# Fitting a minibinder to a TetR family regulator

The target is a TetR family transcriptional regulator from Lactobacillaceae, and the binder is a 70-residue miniprotein. Both the complexes and the binding outcomes described here are computed, not measured.

Target: MNYGQQENARVKEQIVKGLFTELKTKPFSEIRIASLIKTAGVGRTSYYRNFDSKEEIVDYYLSELVQVRRSSQSIPTWTRSSVADNLEDIFSFFLSQKERFLLLFKSGLSSYVFDYFRNIPKNNPQEGQQHLPNHNPYLLAFFTGALPSVLFEWLKRDSPESPKEMAVMLTKMLPPEIFVDEK

Starting design: MQVIPLSKFSPETRARIARRFKEFLKAQGATVESSDEEFLKVLRAFMKYRYEEDPPEEMVESYAAYIKSQ

Predicted structure:
């Protein structure tokens, strides 16, 4: 990454932080770019060099979350045990992101979260996980629609179950067709 | 003024802005070959949405000249 790319990445991170600061006090639709720029501590030209709209900031944040998680974890096979391990990692990760995740739902941005999860296979530029568990597109839609809903409900309830307990419970609720080792 | 002159942006950023406007124009059922009246009406809306203020007419003309040269 060259110097210009590193500087843009730092500006993008400042803008993301500024966005979540604004979301603590107002819904996304009410956030003005001028206020966001001031809160983020960046110049107007620097903002417009990196983003064409405030909606792109949300897309950027969500795409970066998956990239950070993927870079630290292997892609699982779709056995019952590997799915449970992957789900535990997912619940643990979003527990660490609880405040921001809940803010997305509270501030009118839940559709971005659902769209992001629905498009995970298209939004992962790393080596492709094989499409073994989602041979049926409706099973994929079921899983990707359910996961953010379960995450939101759990976090909203102040996460009384551990990530492991949630992973075990959700694995038991998934259709058998998702798993490769289910004969 | 919240509207930024195109001269403040790099060539890459100017090109990206032009592409975004052309996408917006197409979504409105128009092209760069539409009448000047229709083109400028859509450009003013685009700039108003982007910068959160009514753009000065000299800025609209500057953006229009650049975009049409692309």
């Amino acid at each position: 990454m060259n110097y210009g790319q590193q500087e843009n990445a730092r500006v993008k991170e400042q803008i993301v932080k500024g966005l979540f600061t604004e979301l603590k006090t107002k819904p996304f639709s009410e956030i003005r770019i001028a206020s966001l720029i001031k809160t983020a501590g960046v110049g107007r030209t620097s903002y417009y060099r990196n983003f064409d709209s405030k909606e792109e900031i949300v897309d950027y944040y969500l795409s970066e979350l998956v990239q950070v998680r993927r870079s630290s974890q292997s892609i699982p096979t779709w056995t019952r045990s590997s799915v449970a391990d992957n789900l535990e990692d997912i619940f643990s990760f979003f527990l660490s992101q609880k405040e921001r995740f809940l803010l997305l739902f509270k501030s009118g941005l839940s559709s971005y979260v659902f769209d992001y999860f629905r498009n995970i296979p298209k939004n992962n530029p790393q080596e492709g996980q094989q499409h073994l568990p989602n041979h049926n597109p409706y099973l994929l839609a079921f899983f990707t629609g359910a996961l953010p809903s379960v995450l939101f409900e759990w976090l909203k309830r102040d996460s009384p179950e551990s990530p492991k307990e949630m992973a075990v419970m959700l694995t038991k609720m998934l259709p058998p067709e998702i798993f490769v080792d289910e004969k | 003024m919240q509207v930024i002159p195109l001269s403040k942006f790099s060539p890459e950023t100017r090109a990206r802005i032009a592409r975004r406007f052309k996408e917006f124009l197409k979504a409105q059922g128009a092209t760069v070959e539409s009448s000047d009246e229709e083109f400028l009406k859509v450009l003013r809306a685009f700039m108003k949405y982007r910068y959160e203020e009514d753009p000065p007419e000299e800025m609209v003309e500057s953006y229009a000249a650049y975009i049409k040269s692309q």

The binder's N-terminal loop lays Q2, I4 and F9 across a helical patch formed by target R44, T45 and Y48. From binder helix 1, R16 and R20 reach target D52. Helix 2 brings R50 and Y51 against target Y48, and in the loop beyond it, binder E52 meets target R32 and I33.

Each round makes one mutation in the template, the best design so far.

## The N-terminal loop

Round 1. Binder K8 only grazes target T45. Is predicted binding lower or higher after K8→E?

Prediction: Higher. E8 forms a hydrogen bond with T45. A carboxylate is a good acceptor for a threonine hydroxyl, and a negative charge probably suits this arginine-rich helix better than a positive one. E8 joins the template.

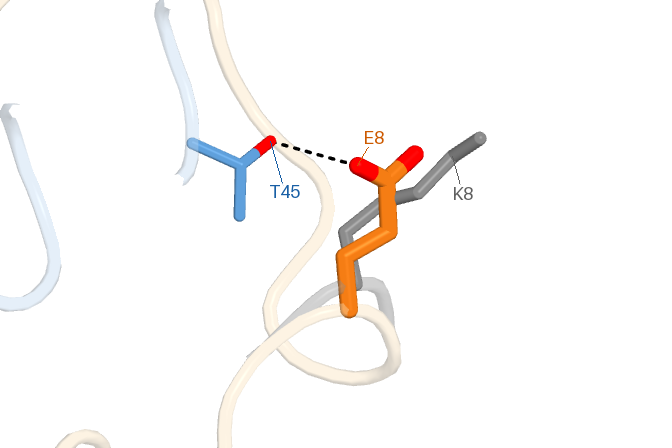
K8→E beside target T45, with the old side chain gray, the new one orange and target residues blue. Here and below, any dashes link polar atoms that lie close in one sampled model; the description keeps to bonds found in a majority of the models.

Round 2. Binder Q2 hydrogen-bonds to target R44 through its backbone. What consequence does Q2→W have for modelled binding?

Prediction: Essentially none. W2 keeps the backbone bond and rests against R44, while binder Y49 loses a hydrogen bond to target E55. The gain and loss may cancel. The template keeps Q2.

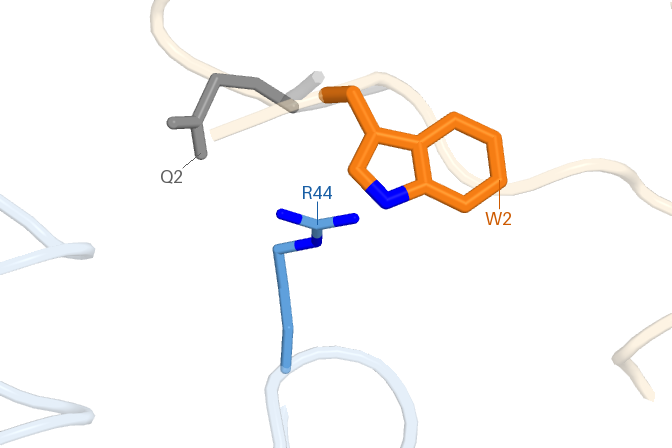
Q2→W with target R44.

Round 3. Binder F9 sits against target T45 and Y48. Suppose F9→W were present: would we expect a poorer binder?

Prediction: Yes, a much poorer one. The model no longer places the binder with confidence. Tryptophan is also aromatic, but its double ring may be too large for the space phenylalanine fills. F9 stays.

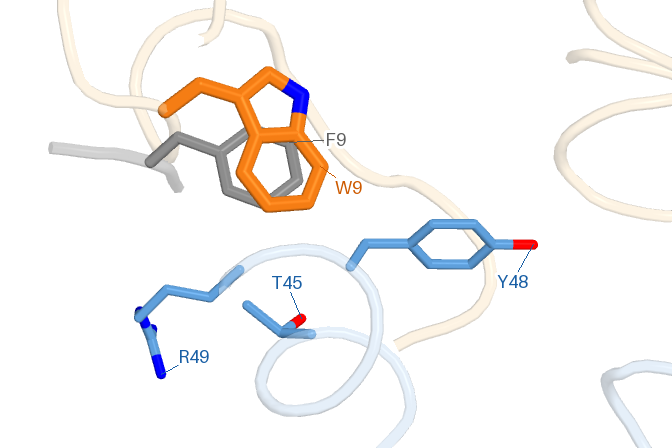
F9→W with target T45, Y48 and R49.

## The two helices and the loop beyond them

Round 4. Binder R16, in helix 1, hydrogen-bonds to the backbone of target Y48 and R49 and forms a salt bridge with target D52. Does R16→N lower or raise predicted binding?

Prediction: It lowers it. N16 makes no lasting contact with the target. Asparagine is neutral and much shorter, so it presumably cannot reach the backbone or pair with the aspartate. R16 stays.

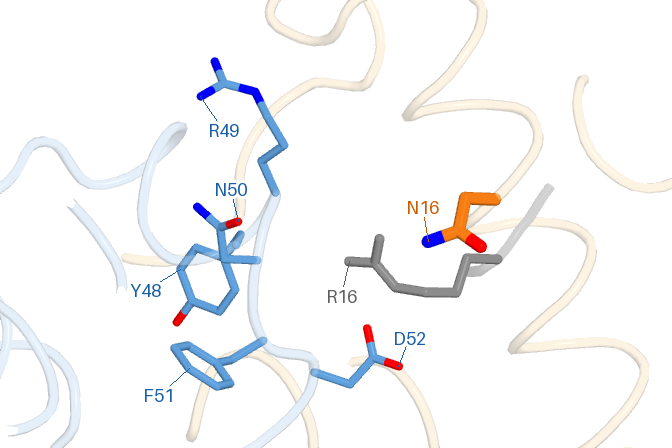
R16→N with target Y48, R49, N50, F51 and D52.

Round 5. Binder Y51, in helix 2, leans on target Y48. What does Y51→K do to computed binding?

Prediction: Binding becomes far weaker, and no reliable docking emerges. A flexible, charged chain seems a poor substitute for tyrosine here, though one mutation cannot show which feature of tyrosine matters. The template is unchanged.

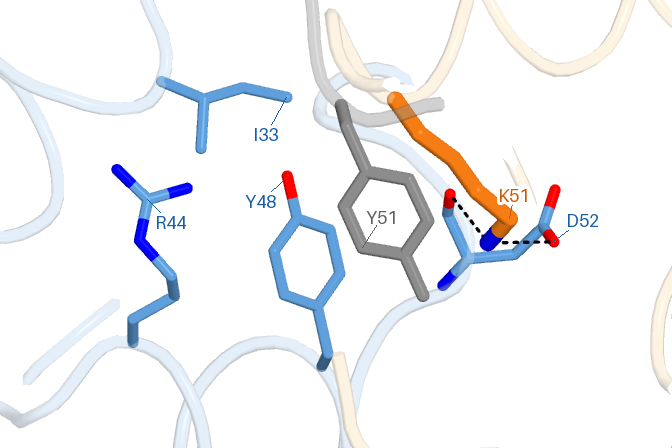
Y51→K with target I33, R44, Y48 and D52.

Round 6. Binder E52 lies against target R32 and I33, forming a salt bridge with the arginine and a hydrogen bond with the isoleucine's backbone. With E52→F, would the modelled binder be poorer?

Prediction: Yes, by a wide margin, and its position on the target becomes uncertain. Phenylalanine offers surface for packing but can make neither polar interaction, which is the likely problem. E52 stays.

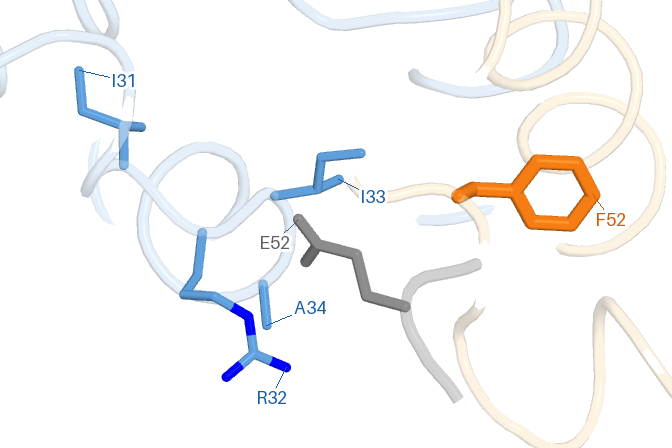
E52→F, laid onto the earlier design's pose, with target I31, R32, I33 and A34.

Round 7. Back at binder Y51 and its contact with target Y48, is predicted binding lower or higher after Y51→V?

Prediction: Much lower, with no dependable arrangement of the two chains. Valine is short and a weak helix former. Since the longer lysine also fares badly, the cause is probably the loss of something particular to tyrosine. The mutation is dropped.

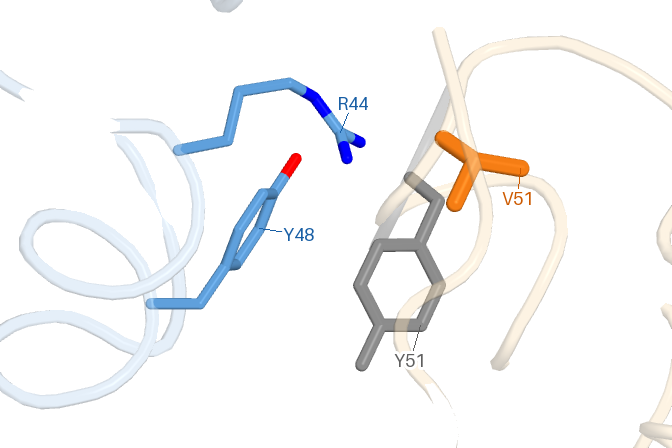
Y51→V, laid onto the earlier design's pose, with target R44 and Y48.

Round 8. What is the expected consequence of Y51→L, which swaps the binder ring touching target Y48 for leucine?

Prediction: Binding becomes far weaker, and again the model cannot settle on a complex. Leucine is larger than valine and comfortable in helices, so a hydrophobic, helix-friendly residue is apparently not enough. Y51 stays.

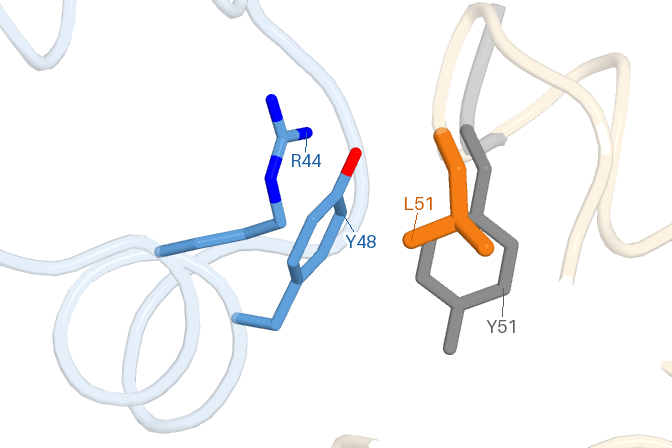
Y51→L with target R44 and Y48.

Round 9. Suppose E52→G removed the binder side chain that pairs with target R32 and bonds to the backbone of I33. Would we expect a poorer binder?

Prediction: Yes, far poorer, with no trustworthy placement. Glycine may loosen the loop, but what it shares with phenylalanine is the missing carboxylate. That points to glutamate's polar contacts as the important feature, and the template keeps them.

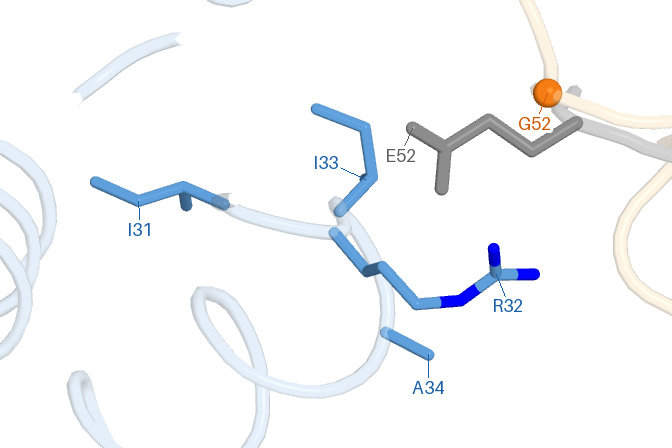
E52→G with target I31, R32, I33 and A34.

Round 10. Binder R50, in helix 2, presses against target Y48, hydrogen-bonds to it through its own backbone, and forms a salt bridge with target D52. Is modelled binding lower or higher after R50→M?

Prediction: Lower. M50 preserves both Y48 contacts but loses the salt bridge. Elsewhere, binder Y49 gains contact with target S53 and E8 loses its bond to T45. Methionine seems to mimic arginine's long stem while leaving D52 short of a charged partner. R50 stays.

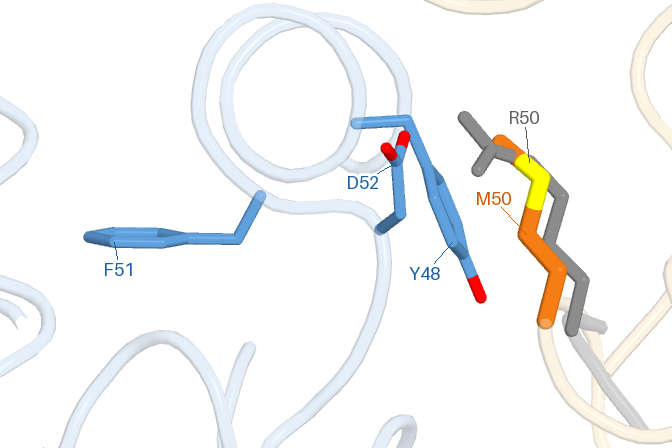
R50→M with target Y48, F51 and D52.

Round 11. What consequence does Y51→F have for predicted binding, given that the binder's tyrosine rests on target Y48?

Prediction: Binding becomes far weaker, and the docking is uncertain. Only the hydroxyl is gone, and lysine, valine and leucine lack it too, so it may be what matters. Yet Y51 shows no hydrogen bond to the target, and its contacts do not explain this sensitivity. The template keeps tyrosine.

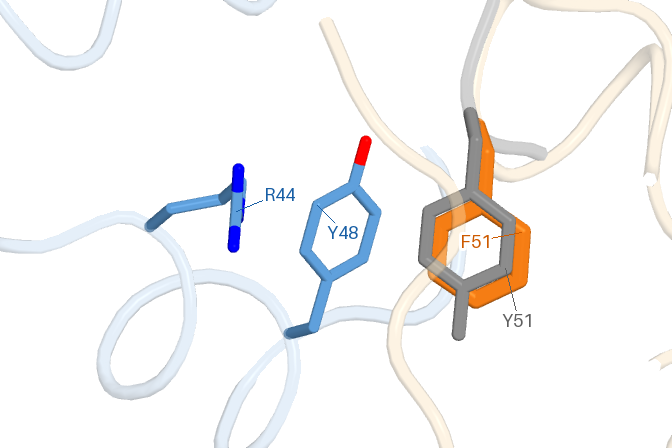
Y51→F with target R44 and Y48.

Round 12. Binder R16 ties target D52 and the backbone of Y48 and R49 together. Would R16→K make a poorer binder in the model?

Prediction: Yes, a poorer one. K16 merely brushes target R49, N50, D52 and E56. Together with the asparagine result, this suggests that neither polarity nor charge suffices. Arginine's long reach and flat guanidinium group let it donate hydrogen bonds in several directions at once. R16 stays.

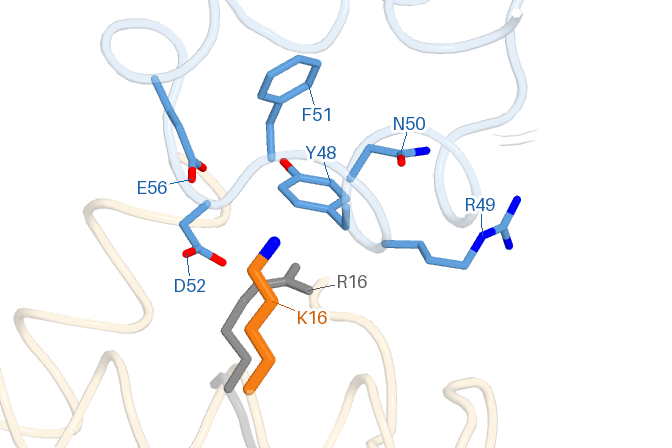
R16→K with target Y48, R49, N50, F51, D52 and E56.

## Around target R44 and Y48

Round 13. Binder I4, in the N-terminal loop, nestles against target R44, T45 and Y48. Is computed binding lower or higher after I4→V?

Prediction: Higher. V4 touches the same residues, while binder Q2 gains contact with target A34 and gives up its backbone bond to R44. A slightly smaller side chain may let the loop settle better, though the contacts offer no clear explanation. V4 joins E8 in the template.

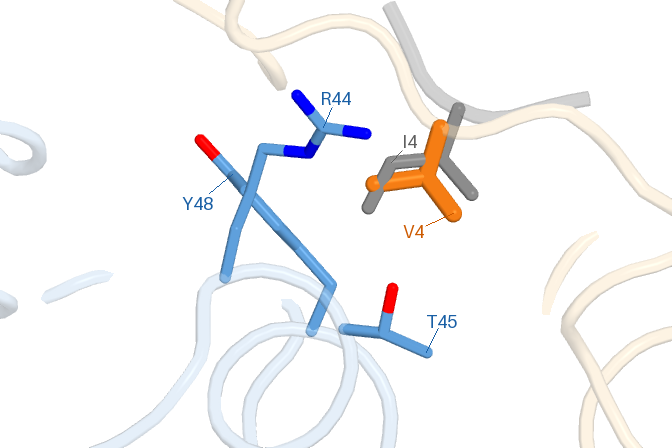
I4→V with target R44, T45 and Y48.

Round 14. In this template, binder R50 also hydrogen-bonds to the backbone of target Y48, alongside its earlier contacts with Y48 and D52. What does R50→G do to predicted binding?

Prediction: Binding becomes far weaker, and the binder has no convincing position. Glycine gives up both the charge and the packing that methionine preserved, and it may also destabilize helix 2. The mutation is dropped.

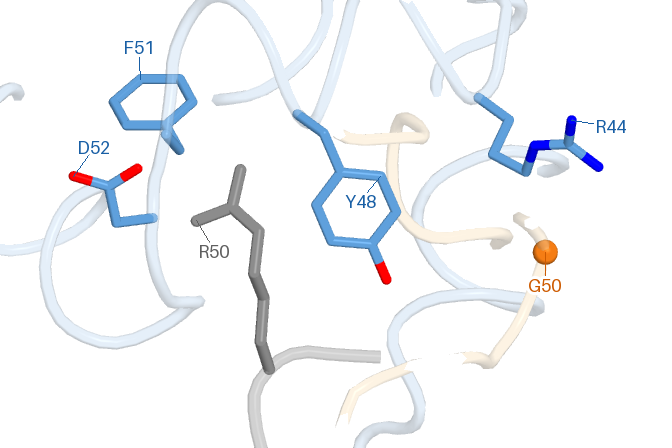
R50→G, laid onto the earlier design's pose, with target R44, Y48, F51 and D52.

Round 15. Suppose R50→Y replaced the binder arginine that spans target Y48 and D52. Would we expect a poorer binder?

Prediction: Yes, a much poorer one, with no confidently modelled complex. Tyrosine cannot form the salt bridge, and its broad ring may not fit where slender arginine and methionine do. The position seems to need both a long, flexible chain and a positive tip. R50 stays.

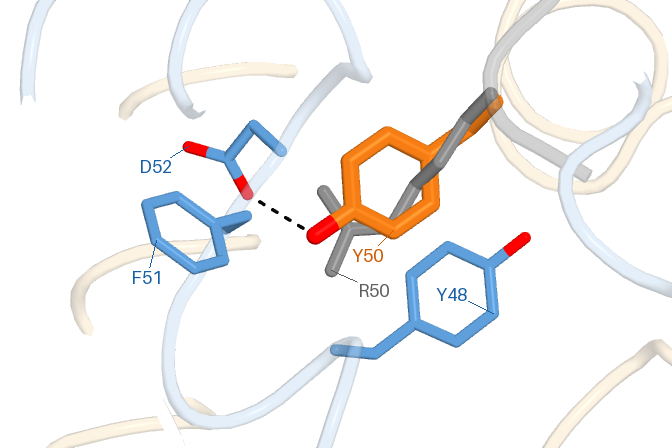
R50→Y with target Y48, F51 and D52.

Round 16. Binder Q2 now rests against target A34 and R44. Is predicted binding lower or higher after Q2→M?

Prediction: Higher. M2 keeps those contacts and adds target I33, I37 and Y48. Binder V3 gains a backbone hydrogen bond to R44, and E8 a salt bridge with it. Meanwhile V4 loses touch with Y48, and R50 loses its bond to that residue's backbone.

Flexible, nonpolar methionine probably enters this hydrophobic patch more readily than polar glutamine or rigid tryptophan, although tryptophan was tried on an earlier template. M2 is carried forward.

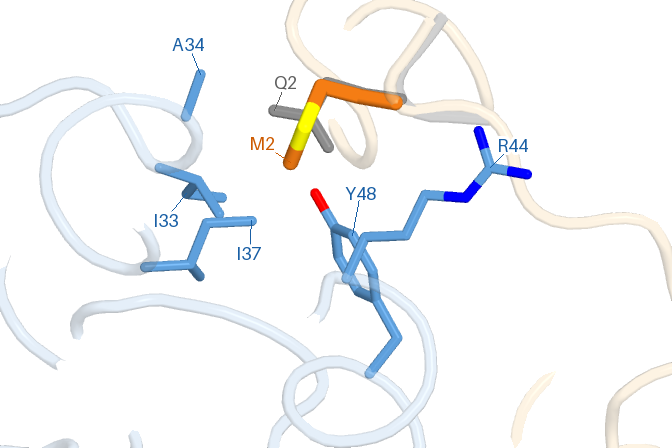
Q2→M with target I33, A34, I37, R44 and Y48.

Round 17. Binder F9 still covers target T45 and Y48. What consequence does F9→E have for modelled binding?

Prediction: Binding becomes weaker. E9 forms a salt bridge with target R44 but abandons the ring's packing. Binder M1 and V3 lose their backbone bonds to R44, and V4 leaves T45. M2 gains a backbone bond to R44, and binder Y49 picks up target S53 and E55, but these gains apparently do not compensate. With tryptophan also disfavored, the spot seems suited to a nonpolar ring of phenylalanine's size. F9 stays.

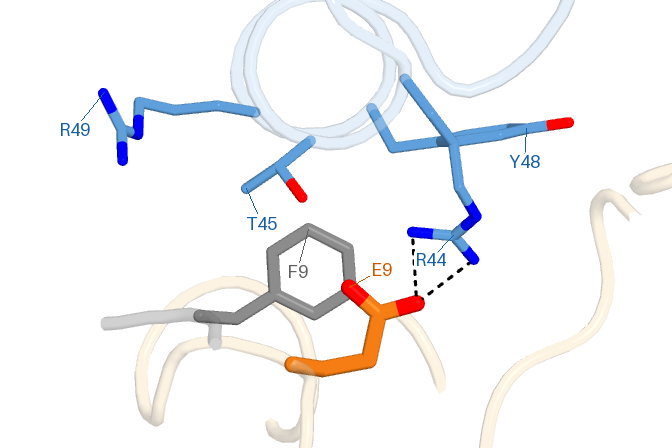
F9→E with target R44, T45, Y48 and R49.

## The whole interface

The best design carries Q2→M/I4→V/K8→E, all in the N-terminal loop. It is predicted to bind far better than the starting design, and its interface is modelled with confidence.

Final design: MMVVPLSEFSPETRARIARRFKEFLKAQGATVESSDEEFLKVLRAFMKYRYEEDPPEEMVESYAAYIKSQ

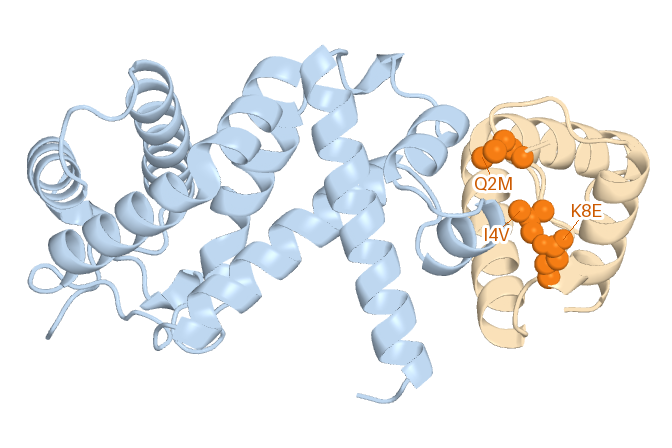
The final complex, with the target pale blue, the binder pale orange and the side chains that differ from the start as orange spheres.

## What this target wants

The predictions favor a binder that surrounds target Y48 with close-fitting side chains: a flexible, nonpolar methionine at position 2 that also reaches I33, A34 and I37, phenylalanine at 9, and specifically tyrosine at 51. Next to target R44 and T45, they favor a small valine at 4 and glutamate at 8, with the backbone of binder residues 1 and 3 hydrogen-bonding to R44.

Around target D52, they favor arginine at binder positions 16 and 50. Binder R20 also pairs with D52 and E56, but was never varied. Binder position 52 does best as glutamate, which in the final model still bonds to the backbone of target I33, though its salt bridge with R32 is absent.

The predictions argue against enlarging or charging F9, removing the carboxylate of binder E52, or replacing R50 with glycine, a ring or even a neutral chain of similar length. They also warn against assuming that similar residues are interchangeable, since both R16→K and Y51→F are expected to weaken binding.